# Antibody Variants Against the DsrH-like Protein of Acinetobacter proteolyticus

Target sequence: MEQTTLFLVQSAADQAWSDLVKMAQSDDCIVLIGDAAIKVTRSITAAYSNIYCLNNEHSLIVEELRAEILAIDYAQLADLSLKFKRCISLK

Starting antibody Fv, numbered sequentially along each chain: VH: QVQLVQSGAEVKKPGASVKVSCKAFGYTFTSYQIHWVRQAPGQGLEWVGWISPNSGGTKYAQKFQGRVTMTRDTSISTAYMELSRLRSDDTAVYYCARAAQEDGSYLLDVWGQGTMVTVSS VL: DIQMTQSPSSVSASVGDRVTIACRASQDILTNLNWYQQRPGKAPQLLIYAASSRQSGVPSRFSGSGSGTDFTLTINSLQPEDFATYYCQQSFSRPYTFGGGTKLEIK

Co-folded model of the target and the binder:
Amino acid sequence: MEQTTLFLVQSAADQAWSDLVKMAQSDDCIVLIGDAAIKVTRSITAAYSNIYCLNNEHSLIVEELRAEILAIDYAQLADLSLKFKRCISLK
Amino acid sequence: QVQLVQSGAEVKKPGASVKVSCKAFGYTFTSYQIHWVRQAPGQGLEWVGWISPNSGGTKYAQKFQGRVTMTRDTSISTAYMELSRLRSDDTAVYYCARAAQEDGSYLLDVWGQGTMVTVSS
Amino acid sequence: DIQMTQSPSSVSASVGDRVTIACRASQDILTNLNWYQQRPGKAPQLLIYAASSRQSGVPSRFSGSGSGTDFTLTINSLQPEDFATYYCQQSFSRPYTFGGGTKLEIK
């Protein structure tokens, strides 16, 4: 199977979410960082299947959505980043 | 103890629907996804889909899309799987399982006892 | 979909033997690989997660290894209760597919 795209969503800005929705396919990998983890909504978890956040930020995910978002550490993020041909940062 | 208890065996005719229940005990139901896995007689395990009980969000394997509906009732800690337009190759044991999260992945750490669904003319 | 290929499909072994079961993924799944044991007439039970982490209560004679596409489950000093069918499962991307199973029979 061809490797898909990894998106690093580093901001909760409307433009970052809009860009994600325009560019990402449902099976792409999405890593939520900082304000993105705090502000993620059900519309994002409904659209995408492979959503991660950092271990230390998982408790900041609204409780309703925590079971749908996987927690990873920095070493795992690095491994994930090396797997994909494309890695796109949205700020 | 942490436990998932499923509804009893069902015998159905082709074209009918079946709804299997999965009641959770001994843990916070809304904190874990419930996955559904089936096993045809003498065959291996096949992933059907999941439901996230808190949000109600679902994801299904493509081959079941349009025929399966997963729901839950959080007031009684119960998940449901309904499979419609049944055909003979849907004959299988249907398991529910709780998904824990470890090391960036889901793992099915507690399984129900299984529900046999037989589809015969 | 990610295909998971197990080998062998069956193996006969004696109590006390060492058995190795292989699982190959059709694409790189990092370490997102689980192993389950299923005794006849019973639900599966989790043995190993994240390729090599033993679930609580699983005897130390069970060990898992591998990353990427090639994984193994090893059972050292086989016991009578270990005669069962073993399944791998990738947990990297949906659908979370299982291998075809390896039936371990007493010789």

All structures and binding outcomes here were computed, and none was measured.

## Heavy tryptophan 50 to glutamine, light leucine 30 to aspartate, light arginine 94 to glutamine

Light Leu30 rested against target Leu80 and Lys83, light Arg94 hydrogen-bonded to target Ser49, and heavy Trp50 had no steady contact. The predicted effect was strongly negative. No reliable pose emerged; a charge beside target Leu80 may have been costly, but no substitution was isolated.

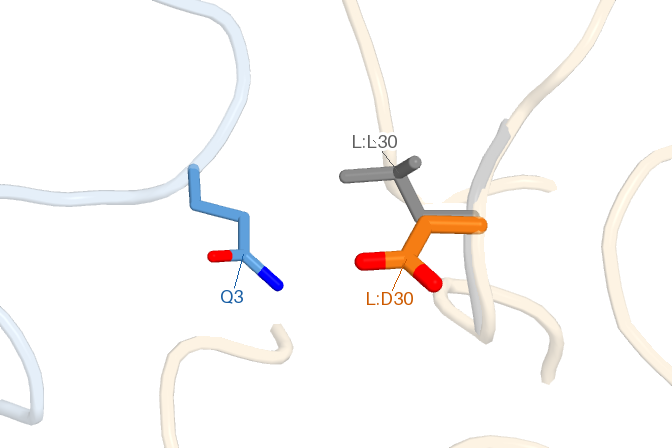
Light leucine 30 (gray) to aspartate (orange) with target Gln3 (blue), the parent overlaid on the new pose. These views use one predicted model apiece and draw its polar contacts as dashes; the description keeps to bonds found in a majority of the models.

## Heavy glutamine 101 to tyrosine

In CDR-H3, Gln101 hydrogen-bonded to the target backbone at Arg66, Ala67 and Ile69 and touched target Leu70. Computed binding fell sharply. The complex became uncertain, perhaps because a rigid ring could not reproduce the amide's bonds.

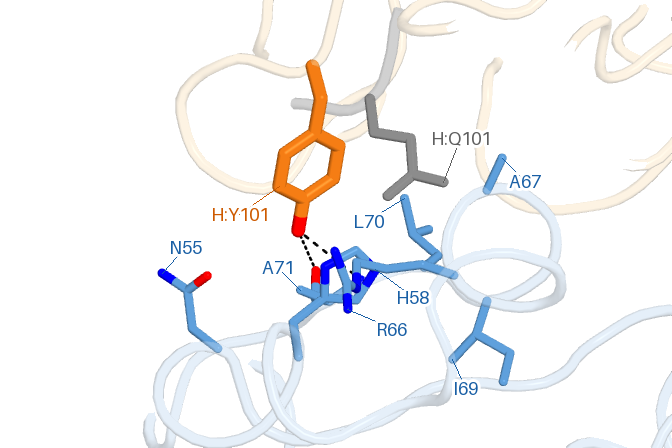
Heavy glutamine 101 to tyrosine, with target Arg66, Ala67, Ile69 and Leu70.

## Heavy serine 105 to arginine

Ser105, also in CDR-H3, only grazed target Leu70. The calculation strongly disfavored arginine. It gave no dependable pose, suggesting little room for a long, charged side chain.

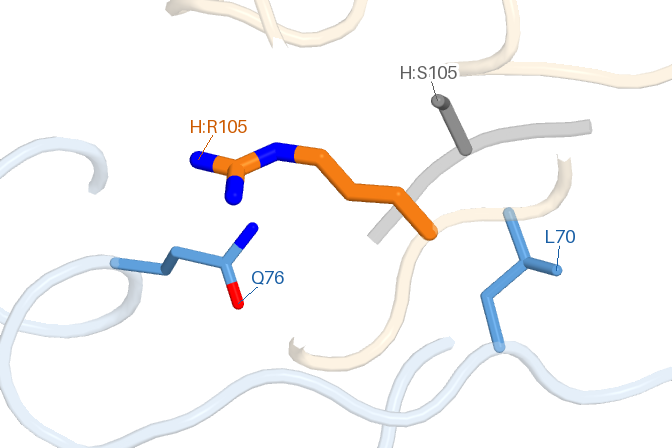
Heavy serine 105 to arginine, with target Leu70 and Gln76.

## Heavy serine 31 to tryptophan, serine 55 to glutamate, glycine 104 to asparagine

Heavy Ser55 hydrogen-bonded to target Arg42 and Glu68 and touched target Glu64. Heavy Ser31 brushed target Ala67, and heavy Gly104 skimmed the target strand around Ala71. Computed binding dropped steeply, leaving the pose unresolved. Repulsion between glutamates or crowding at the strand could have contributed.

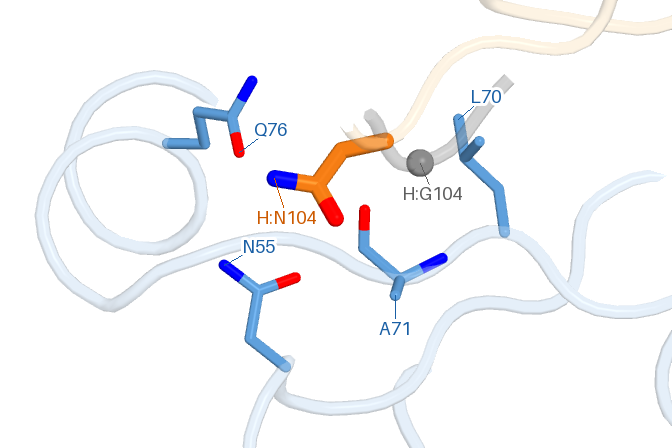
Heavy glycine 104 to asparagine, with target Leu70, Ala71 and Gln76, the parent overlaid on the new pose.

## Heavy asparagine 54 to serine

In CDR-H2, Asn54 hydrogen-bonded to the backbone of target Glu63 and lay against target Glu64. The predicted effect was positive, and this variant became the parent. Serine kept the packing and bonded to the backbone of target Glu64 instead, so a shorter side chain may have fitted this helix better.

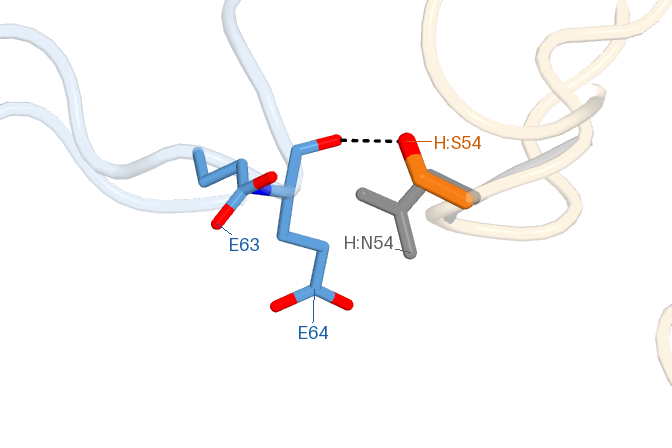
Heavy asparagine 54 to serine, with target Glu63 and Glu64.

## Heavy glutamine 33 to histidine

Gln33, in CDR-H1, touched target Ala67 and hydrogen-bonded to its backbone. Histidine was strongly disfavored by the calculation. The antibody could not be placed reliably; possibly the flat, polar ring fitted poorly against the helix.

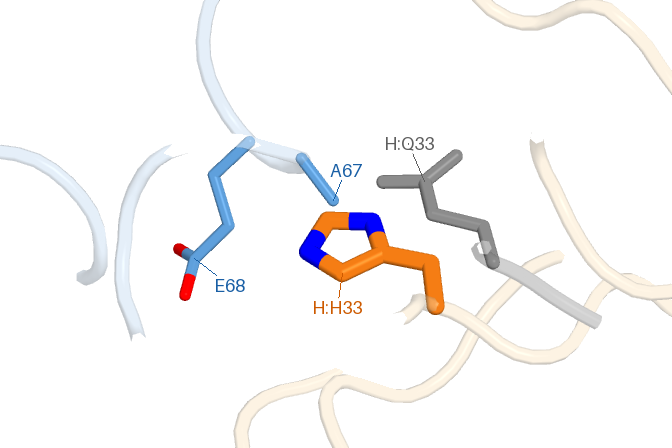
Heavy glutamine 33 to histidine, with target Ala67 and Glu68.

## Heavy glutamine 101 to valine

In this parent, Gln101 hydrogen-bonded to target His58 as well as the target backbone. Valine had a large negative predicted effect, with no trustworthy pose. Since large and small replacements both fared badly, the amide's hydrogen bonds probably mattered.

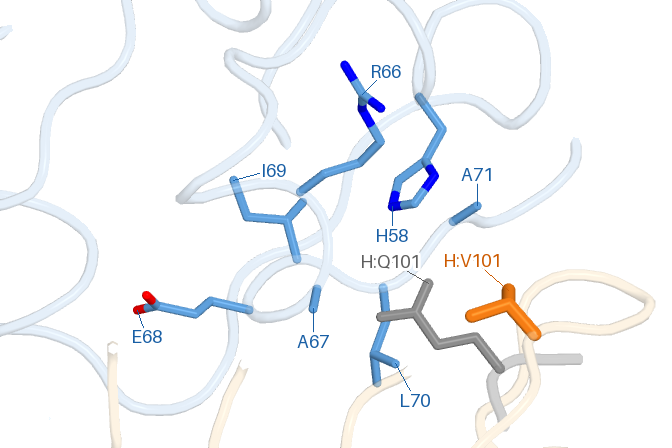
Heavy glutamine 101 to valine, with target His58, Arg66, Ala67 and Ile69.

## Heavy aspartate 103 to isoleucine

The backbone of Asp103, in CDR-H3, hydrogen-bonded to target Gln76. Computed binding went down. Isoleucine lost that bond and settled against target Asn55 and Ile72, apparently an inadequate exchange.

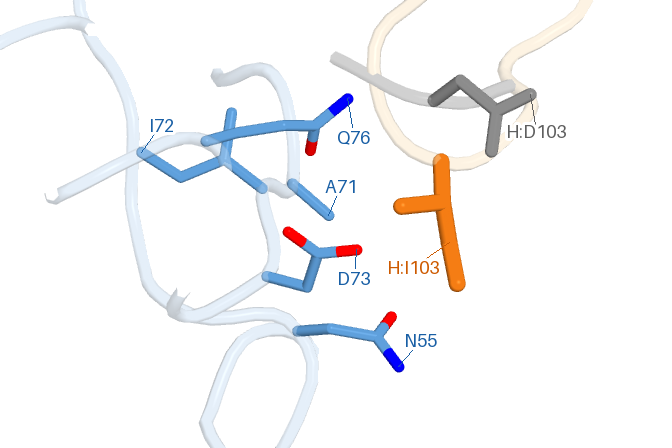
Heavy aspartate 103 to isoleucine, with target Asn55, Ile72 and Gln76.

## Light phenylalanine 92 to arginine

Phe92, in CDR-L3, leaned on target Leu80 and Lys83. The predicted effect was severely negative. No pose was convincing, plausibly because arginine removed a hydrophobic ring and brought positive charge toward the lysine.

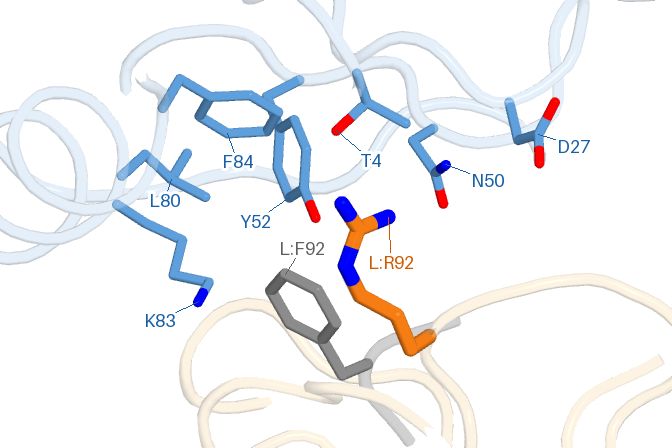
Light phenylalanine 92 to arginine, with target Tyr52, Leu80 and Lys83.

## Heavy glutamine 33 to leucine

Gln33 still touched target Ala67 and bonded to its backbone. Computed binding rose greatly, and leucine was carried forward. It kept the contact without the hydrogen bond, while heavy Lys59 gained a bond to the backbone of target Tyr48. A nonpolar side chain likely suited the alanine's methyl group better.

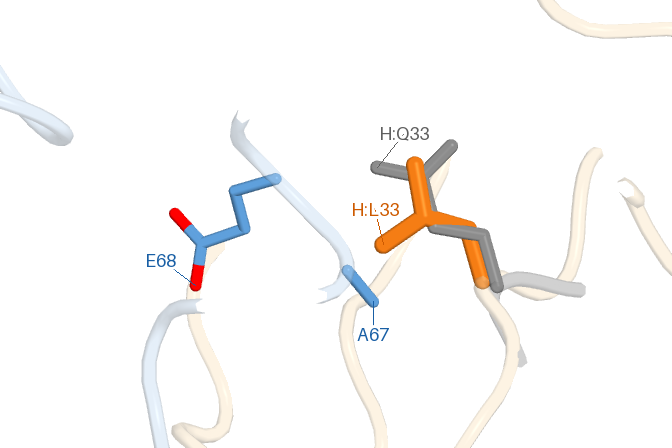
Heavy glutamine 33 to leucine, with target Ala67 and Glu68.

## Heavy tyrosine 32 to methionine, light phenylalanine 92 to histidine, light arginine 94 to glycine

Heavy Tyr32 grazed target Ala67, light Phe92 met target Leu80 and Lys83, and light Arg94 touched target Ser49. The calculation strongly disfavored this combination. Light His92 traded the packing for a bond from its backbone to target Tyr52, while the other new residues made only glancing contact. Lost hydrophobic packing may have outweighed a new salt bridge from light Asp28 to target Lys83, though the substitutions were not separated.

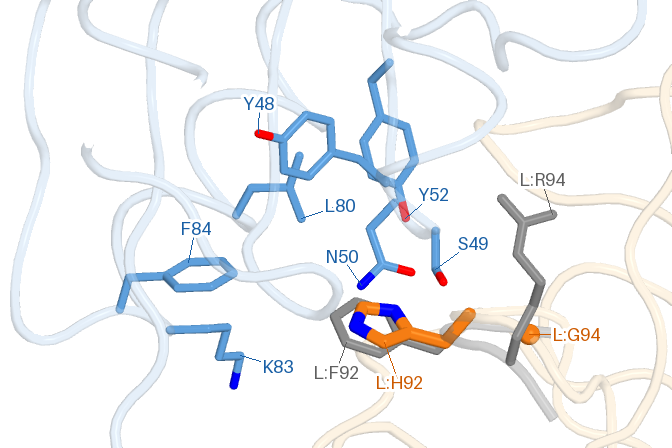
Light phenylalanine 92 to histidine and arginine 94 to glycine, with target Ser49, Tyr52, Leu80 and Lys83.

## Light tyrosine 96 to phenylalanine

Tyr96, in CDR-L3, had no persistent target contact. Computed binding was essentially unchanged, so the parent was retained. Phenylalanine made none either, suggesting that the hydroxyl mattered little.

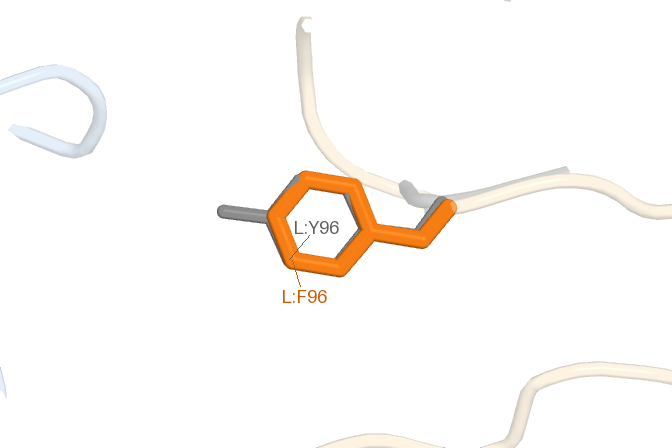
Light tyrosine 96 to phenylalanine, with no target residue near enough to draw.

## Heavy serine 54 to glycine, light arginine 54 to leucine, light proline 95 to lysine

Heavy Ser54 bonded to the backbone of target Glu64; neither light residue steadily contacted the target. The calculation favored this variant, and all three substitutions entered the parent. Heavy Gly54 scarcely reached target Glu64, but heavy Ser55 gained a backbone-to-backbone bond there, and heavy Asp103 added a bond to target Gln76. Heavy Lys59 lost bonds to the target backbone. Glycine may have let CDR-H2 resettle, although the light substitutions could also have been responsible.

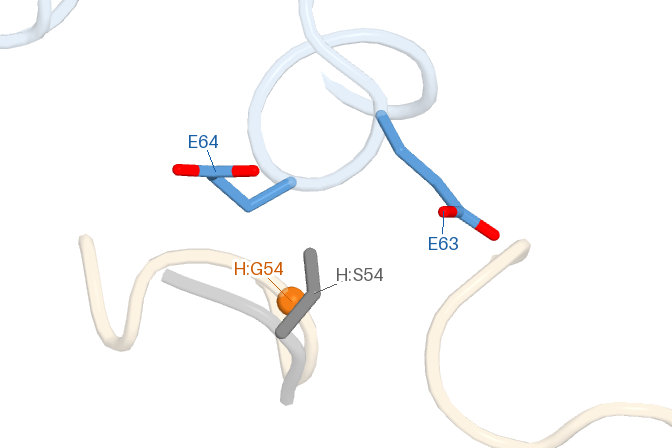
Heavy serine 54 to glycine, with target Glu63 and Glu64.

## Heavy leucine 33 to asparagine

Leu33 now lay against target Ala67 and Glu68. The predicted effect was negative. Like glutamine, asparagine touched target Ala67 and bonded to its backbone, but it lost the contact with target Glu68. Nonpolar packing again seemed more valuable here than a hydrogen bond.

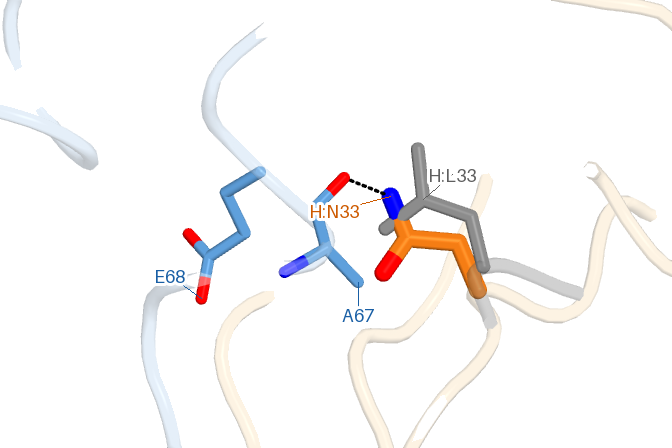
Heavy leucine 33 to asparagine, with target Ala67 and Glu68.

## Heavy glutamine 101 to phenylalanine, heavy glycine 104 to tyrosine, light leucine 30 to tryptophan

Heavy Gln101 bonded to the target backbone at Ile69 and Ala71, heavy Gly104 skimmed the strand, and light Leu30 met target Leu80 and Lys83. Computed binding went far down. Each ring found partners: heavy Phe101 at target His58 and Ala71, heavy Tyr104 at target Asn55, and light Trp30 at target Ile72, Gln76 and Leu80. Losing the glutamine's bonds was a plausible cause, though the added bulk may have shared the blame.

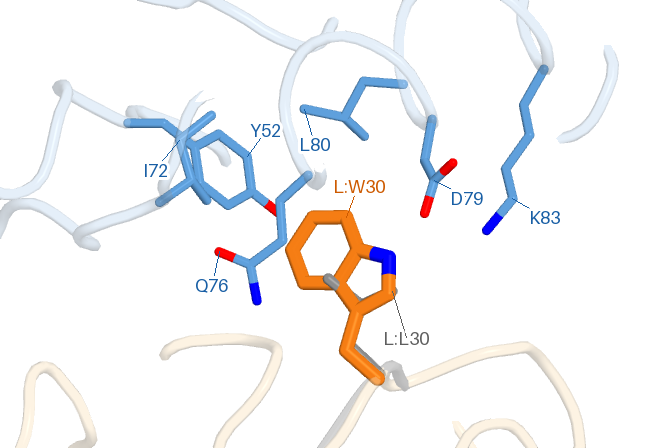
Light leucine 30 to tryptophan, with target Ile72, Gln76, Leu80 and Lys83, the parent overlaid on the new pose.

## Heavy tyrosine 32 to serine, serine 105 to glycine, tyrosine 106 to tryptophan

Heavy Tyr106 hydrogen-bonded to the target backbone from Ala67 to Ile69 and rested on target Leu70. Heavy Tyr32 and Ser105 brushed target Ala67 and Leu70, respectively. This variant was disfavored by the calculation. The glancing contacts persisted, and heavy Trp106 lay along target Glu68 to Leu70 without the hydrogen bonds. The missing hydroxyl was a likely contributor, but was not tested alone.

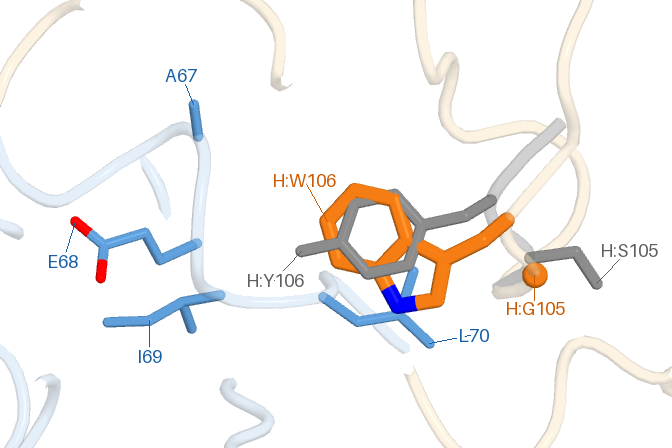
Heavy tyrosine 106 to tryptophan and serine 105 to glycine, with target Ala67, Glu68, Ile69 and Leu70.

## The resulting design

The best design carried heavy Leu33 and Gly54 with light Leu54 and Lys95, and its predicted binding was far better than that of the start.

Final sequence: VH: QVQLVQSGAEVKKPGASVKVSCKAFGYTFTSYLIHWVRQAPGQGLEWVGWISPGSGGTKYAQKFQGRVTMTRDTSISTAYMELSRLRSDDTAVYYCARAAQEDGSYLLDVWGQGTMVTVSS VL: DIQMTQSPSSVSASVGDRVTIACRASQDILTNLNWYQQRPGKAPQLLIYAASSLQSGVPSRFSGSGSGTDFTLTINSLQPEDFATYYCQQSFSRKYTFGGGTKLEIK

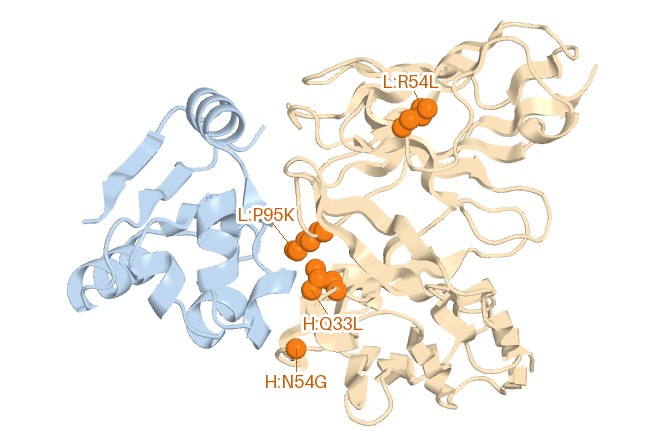
The final complex, with the target pale blue, the antibody pale orange and side chains differing from the start as orange spheres.

The predictions favored side chains that hydrogen-bond to the target backbone from Ala67 to Ala71: an amide at heavy 101 and probably a tyrosine hydroxyl at heavy 106. They preferred an aliphatic residue at heavy 33, a small one at heavy 54, and aspartate over isoleucine at heavy 103. In the best model, heavy Ser52 and Ser55 supplied hydroxyls to target Glu68, while hydrophobic light Leu30 and Phe92 covered target Leu80 and Lys83.

The calculation argued against replacing heavy Gln101, against polar residues at heavy 33, and against arginine at heavy 105 or light 92. Less certainly, since the evidence came from combined substitutions, it disfavored bulk at heavy 104 and acidic residues at heavy 55 or light 30.